Scientist: What surface of the target does this binder cover?

Colleague: A patch of strands and loops on bacterial large ribosomal subunit protein uL6. The 74-residue minibinder meets it with two helices and their connecting loop.

Scientist: The target sequence is: MSGNENLVSVGVTERTPPTERPLSRIGRQPIPIPPGVTAEVFYGGITVTGPQGTLTQKYHPEVNVKVEDDQIVVERLTERKFHHSLHGLTRSLIANAVTGVTDGYSKTLELMGVGYRVQQNGEGITLSVGYSHTVDVFPEEGLTMQVEGNNRVHVSGVDKQKVGQLAAKVRRVRPPNAYKEKGIRYQGEVLRLKPGKAAARRAV

The starting binder is: DILRRLRRKLRRLKRNRRAAKRSIRRNERAVKELKKNGEDGRYVFKYKVRRAKKYLRQLRREIREVRREIRAAQ

This is the structural model for those sequences.
């Protein structure tokens, strides 16, 4: 059996990764990179580019992020509770960024009430919602505000947090109160109205 | 080598071009469905179409540039 010179395949013995760490201790749930999206990792962040735009997402330096086989893998440094929290947050931020550049994020706000209206004002909007003055709201770079009709505003962008923040800013200009449907609400928002002295007479 | 990198980049750009075209068609279909049903919200999908078309134009420019680089390196 000296034919075990099959060891002549020494040159074909590839260098295996030196790491034999148990993978069960590493955070898992890779983020798939859909077709049409490109991801580039750099120190402290990742830049994703897709049909809806480009987003650079920064994250805490105590997590590792890498791109493997059309997937983004987020790895925590330790099993400590702090690093579990960082892993979850970082994974969510990057997943949201991938979705944002693929499909985009949007929120729609509706003005409810007689005389309440909104007009397009360049890149921003002008709200007439019962104050003695109008209120202007302008988007930061990367966000779009689009008025539809005179009572609806579409807020769009690739950054989920910024879209939500701008939408919330618009709603806070005149939020619905507990006794009326008047105000600015999210499309499809269910209002919980309290009955007042007069409210019983309005009930059918 | 450099040709191998350029050809890999070209394949990625072509894949991304196909995905951009699919994104455009999907969002245009959503606009048509909303119009057909008399529903609001078409502006959101029209915006997405504009963004995807911008991306498609950028990809087409990058593909032309990479093809020039491949020709120059041969």
């Amino acid at each position: 059996m000296s034919g075990n010179e099959n060891l002549v395949s020494v040159g074909v013995t590839e260098r295996t990764p030196p790491t034999e760490r148990p993978l069960s201790r590493i955070g898992r749930q890779p983020i798939p990179i859909p077709p049409g999206v490109t991801a580039e990792v750099f120190y402290g962040g990742i830049t994703v580019t897709g049909p809806q735009g480009t987003l650079t997402q920064k994250y805490h330096p105590e997590v590792n992020v890498k791109v493997e086989d059309d997937q983004i893998v987020v790895e925590r440094l330790t099993e400590r509770k702090f690093h579990h929290s960082l892993h979850g947050l970082t994974r969510s931020l990057i997943a949201n960024a991938v979705t944002g550049v693929t499909d985009g994020y949007s929120k729609t706000l509706e003005l409810m009430g007689v005389g309440y209206r909104v007009q397009q004002n360049g890149e921003g909007i002008t709200l007439s919602v019962g104050y003695s003055h109008t209120v202007d709201v302008f988007p930061e770079e990367g966000l779009t505000m689009q008025v539809e009709g005179n009572n609806r505003v579409h807020v769009s962008g690739v950054d989920k947090q910024k879209v939500g923040q701008l939408a919330a800013k618009v709603r806070r200009v005149r939020p619905p109160n507990a006794y009326k449907e008047k105000g600015i609400r999210y499309q499809g928002e269910v209002l919980r109205l309290k009955p007042g002295k007069a409210a019983a007479r309005r009930a059918v | 080598d450099i040709l191998r990198r350029l050809r890999r980049k070209l394949r990625r750009l072509k894949r991304n071009r196909r995905a951009a075209k699919r994104s455009i068609r999907r969002n245009e279909r959503a606009v048509k469905e909303l119009k057909k049903n008399g529903e609001d919200g078409r502006y959101v999908f029209k915006y997405k179409v504009r963004r995807a078309k911008k991306y498609l134009r950028q990809l087409r420019r990058e593909i032309r540039e990479v093809r020039r680089e491949i020709r120059a390196a041969q």

How are changes judged?

Colleague: Each effect comes from comparing predicted interfaces, so structures and outcomes alike are computed rather than measured.

Scientist: Does the R51N variant bind more tightly or more loosely than the starting design?

Colleague: More tightly, by prediction, so it becomes the current lead. In the binder's second helix, Arg51 hydrogen-bonds to the backbone of target Gln52. Asn51 still rests against that residue but bonds to its side chain. A short amide may suit this partner better than a long, flexible arginine.

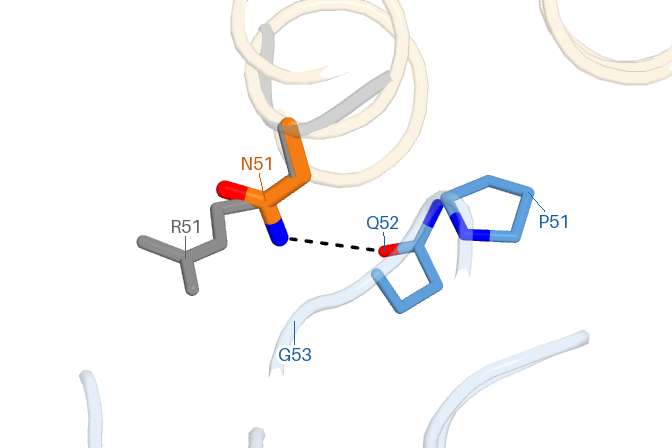
R51N near target Pro51, Gln52 and Gly53, with the old side chain gray, the new one orange and target residues blue. Throughout, dashed lines are the polar contacts of just the one model drawn; some don't hold up in repeat predictions, and the text doesn't count them.

Scientist: Your verdict on R15Q: tighter, looser or the same?

Colleague: About the same, as modelled, so the current lead stays. Binder Arg15, in the first helix, forms a salt bridge with target Asp70. Glutamine finds no lasting contact, and binder Arg12 also loses its hydrogen bond to target Thr38. Both links appear dispensable.

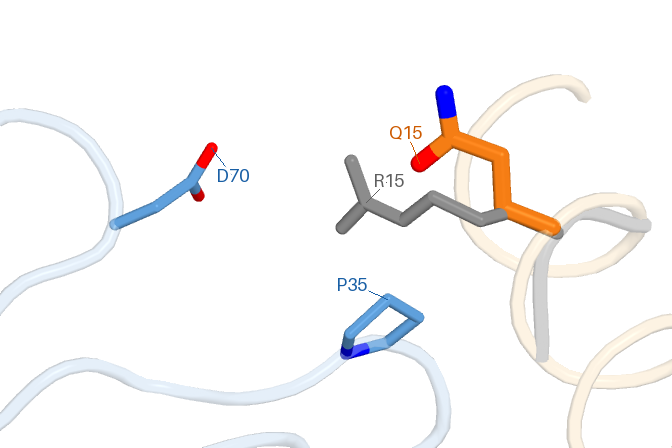
R15Q near target Pro35 and Asp70.

Scientist: Does binding survive R15T intact?

Colleague: Yes, predicted binding is about level, and the change is not kept. Threonine gives up the bridge to target Asp70 and only grazes target Pro35, again suggesting that the charge pair adds little.

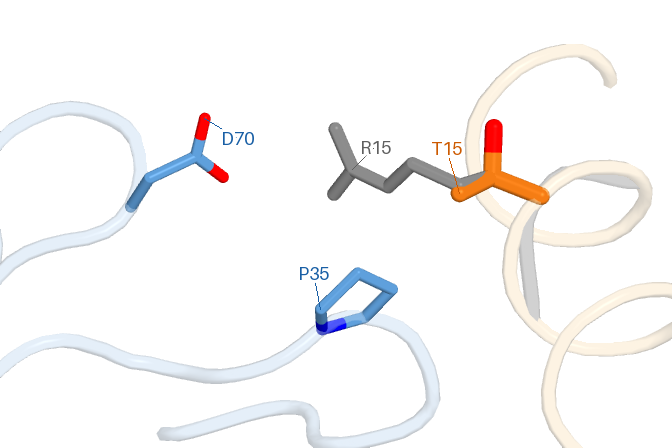
R15T beside target Pro35 and Asp70.

Scientist: In which direction, if any, does Y55E move binding?

Colleague: Steeply downward, in the prediction. Tyr55, in the binder's second helix, hydrogen-bonds to the backbone of target Gly36 and lies against target Gly50 and Pro51. With glutamate, the binder cannot be placed reliably. That glycine and proline surface probably suits a broad ring far better than a charge that prefers water. Tyr55 stays.

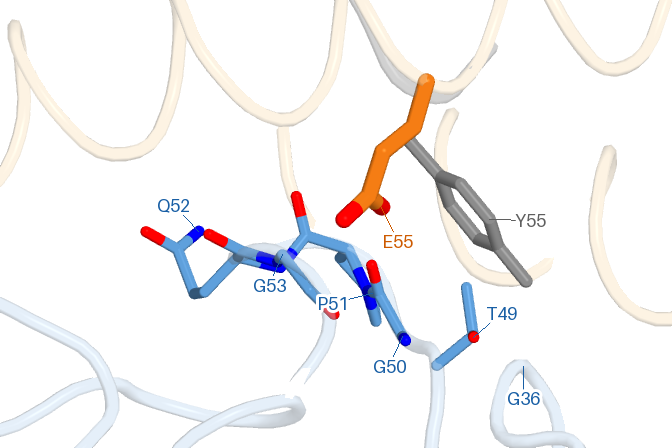
Y55E laid onto the earlier design's pose, near target Gly36, Gly50 and Pro51.

Scientist: Were the binder to carry R22H, how would it fare?

Colleague: It is expected to be on par with the current lead, which stands. Arg22 in the binder's first helix only brushes target Pro35, and histidine makes no consistent contact, so there seems little to lose.

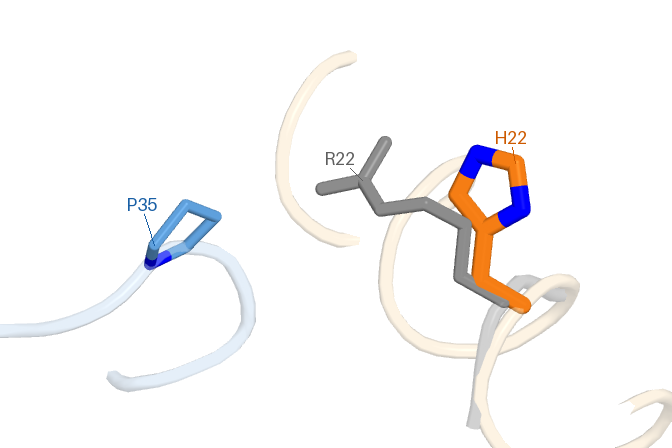
R22H near target Pro35.

Scientist: Is the effect of N16E on affinity positive, negative or null?

Colleague: Strongly negative, as computed, so Asn16 stays. From the binder's first helix, it nestles against target Gly36 and hydrogen-bonds to that residue's backbone and to target Thr38. The glutamate variant has no dependable bound arrangement. Its side chain is longer, charged and unable to donate hydrogen bonds, any of which could spoil the fit.

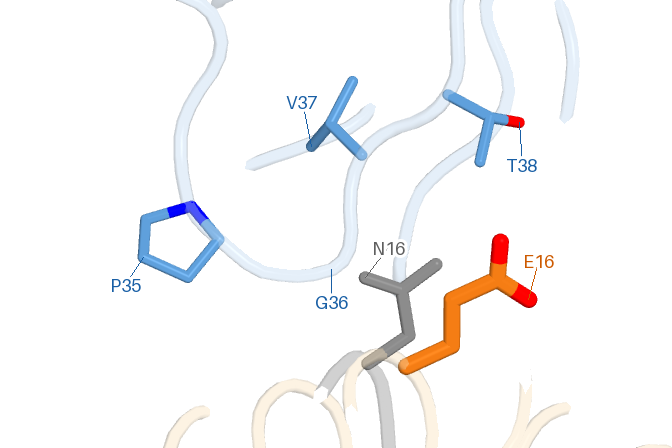
N16E beside target Pro35, Gly36, Val37 and Thr38.

Scientist: Does R15K bind more tightly or more loosely than the current lead?

Colleague: Neither; it is predicted to bind about as well and is not adopted. Lysine preserves the bridge to target Asp70 and leans on target Pro35, while binder Arg12 loses its bond to target Thr38. Keeping the positive charge does no evident good over removing it.

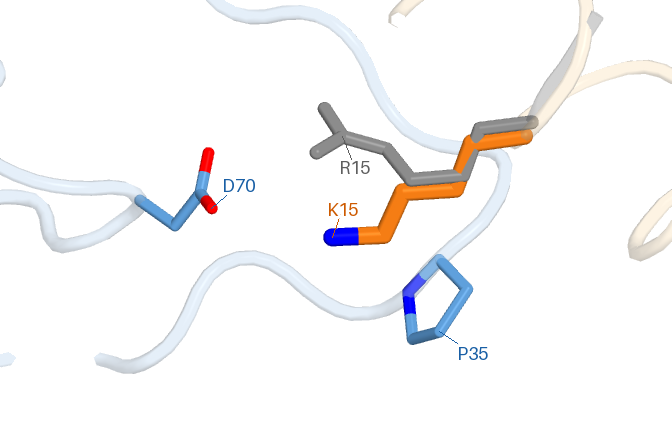
R15K with target Pro35 and Asp70.

Scientist: What is the verdict on A52E?

Colleague: Far looser, by prediction, and it is discarded. Ala52, in the binder's second helix, makes a backbone-to-backbone hydrogen bond with target Pro51. The variant has no convincing placement on the target. Backbones this close probably leave little room for a larger side chain.

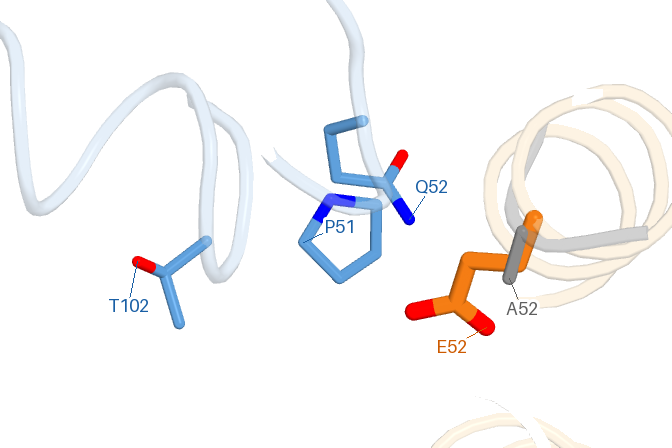
A52E laid onto the earlier design's pose, near target Pro51, Gln52 and Thr102.

Scientist: Does binding survive D40S intact?

Colleague: Yes, and it is predicted to improve, so D40S joins R51N in the current lead. Asp40, in the binder's loop, forms a salt bridge with target Arg152 but also sits against the negative target Glu148. Serine stays against Arg152 and hydrogen-bonds to it in this trial, although binder Tyr43 loses contact with target Gln146. Relief from like-charge repulsion plausibly outweighs the lost bridge.

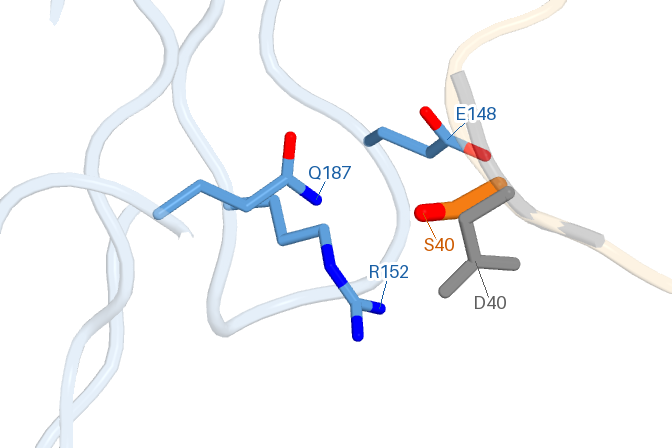
D40S near target Glu148, Arg152 and Gln187.

Scientist: Which way, if any, does R17K shift binding?

Colleague: Neither way appreciably, as modelled, and the current lead stands. At this position in the binder's first helix, neither arginine nor lysine keeps hold of the target.

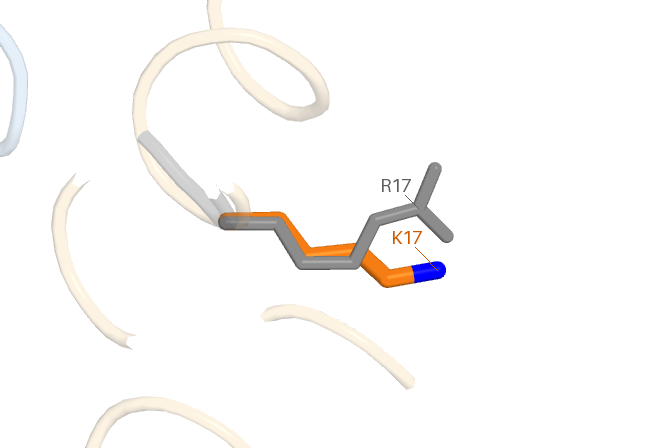
R17K, with no target residue close enough to be drawn.

Scientist: How would a binder carrying Y43I fare against the current lead?

Colleague: Better, according to the prediction, and the change is carried forward. Tyr43, in the binder's second helix, rests on target Glu148. Isoleucine instead sits against target Gln146, with a backbone hydrogen bond to it, while binder Tyr47 loses contact with target Ser156. The smaller, branched side chain may let the helix settle better against this strand.

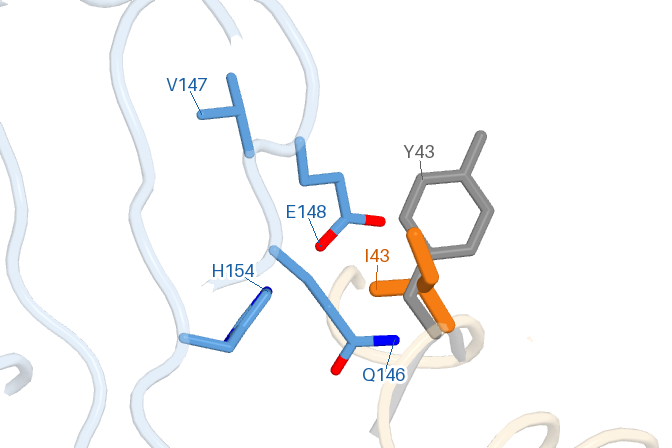
Y43I near target Gln146, Val147, Glu148 and His154.

Scientist: Is A52Y positive, negative or null for affinity?

Colleague: The computed effect is large and negative, so alanine remains. Where binder Ala52 allows the backbone bond with target Pro51, tyrosine leaves no trustworthy complex. Since both a charged and an aromatic replacement fare badly, size is the likely common cause.

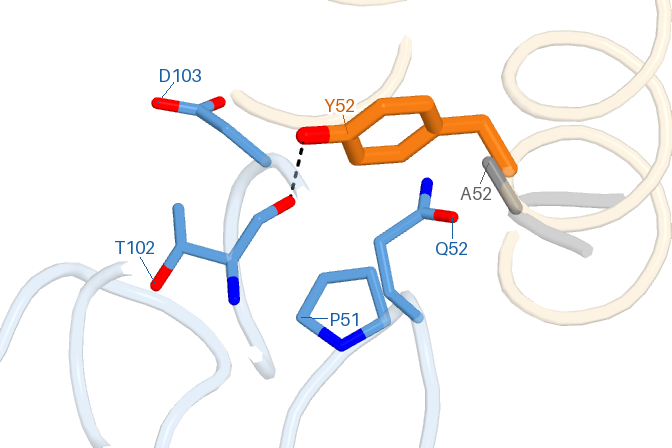
A52Y near target Pro51, Gln52, Thr102 and Asp103.

Scientist: With S23A, is binding tighter or looser than in the current lead?

Colleague: Neither; modelled binding is similar, and serine stays. Both side chains reach target Pro51 from the binder's first helix, so the hydroxyl seems unnecessary. Binder Arg15 slips off target Pro35 at no apparent cost.

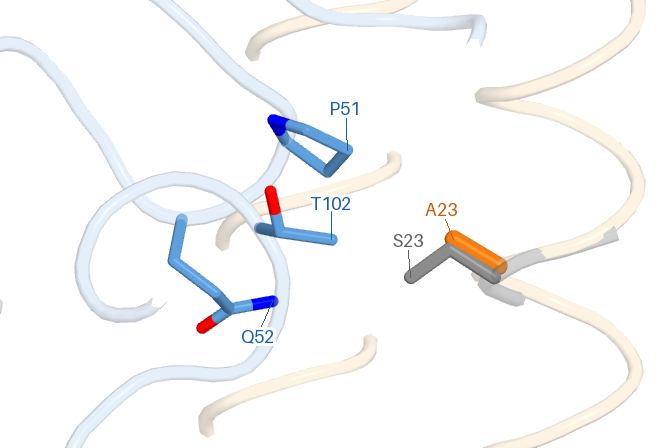
S23A near target Pro51, Gln52 and Thr102.

Scientist: And the verdict on R15I?

Colleague: Much the same, by prediction, so it is not kept. Isoleucine retains arginine's contact with target Pro35 but loses the bridge to target Asp70. This binder position apparently accepts nonpolar side chains as well as polar and positive ones.

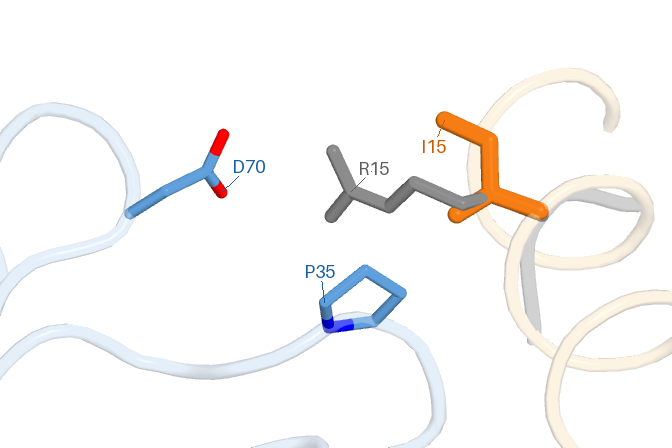
R15I beside target Pro35 and Asp70.

Scientist: Does binding come through Y47Q intact?

Colleague: Yes, it is predicted to be about unchanged, and the current lead holds. Tyr47, in the binder's second helix, presses against target Thr144 and hydrogen-bonds to it. Glutamine only skims target Thr144 and Gln146, and binder Arg15 loses contact with target Pro35. The contacts do not explain why this costs so little.

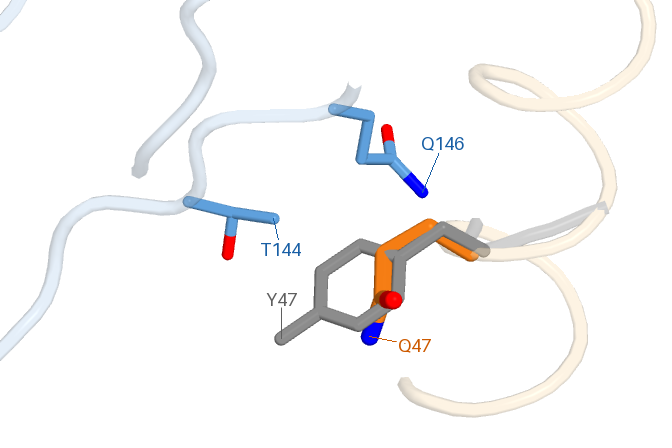
Y47Q near target Thr144 and Gln146.

Scientist: Which design is best overall?

Colleague: The one combining R51N, D40S and Y43I. It is predicted to bind far better than the start, with a confidently modelled interface.

Its sequence is: DILRRLRRKLRRLKRNRRAAKRSIRRNERAVKELKKNGESGRIVFKYKVRNAKKYLRQLRREIREVRREIRAAQ

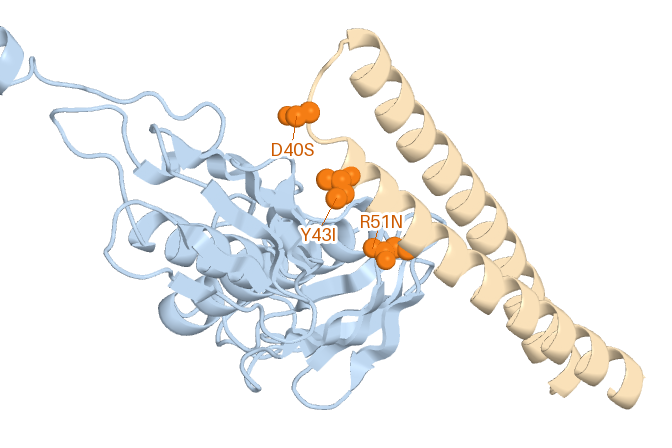
The whole final complex, with the target pale blue, the binder pale orange and the side chains changed by R51N, D40S and Y43I as orange spheres.

Scientist: What does this target want from a binder?

Colleague: The predictions favor a close fit around target Gly36 and Pro51, apparently carried by an amide at binder position 16, a very small side chain at 52 and an aromatic ring that can hydrogen-bond at 55. They also favor a short amide at binder position 51 facing target Gln52, a small neutral polar residue at 40 beside target Glu148 and Arg152, and a branched nonpolar residue at 43 against target Gln146.

Binder positions 15, 17, 22, 23 and 47 tolerate the changes tried, so a salt bridge or hydrogen bond alone does not make a residue essential. What the predictions argue against is glutamate at binder positions 16 and 55, bulk at 52, and a negative charge at 40, next to target Glu148.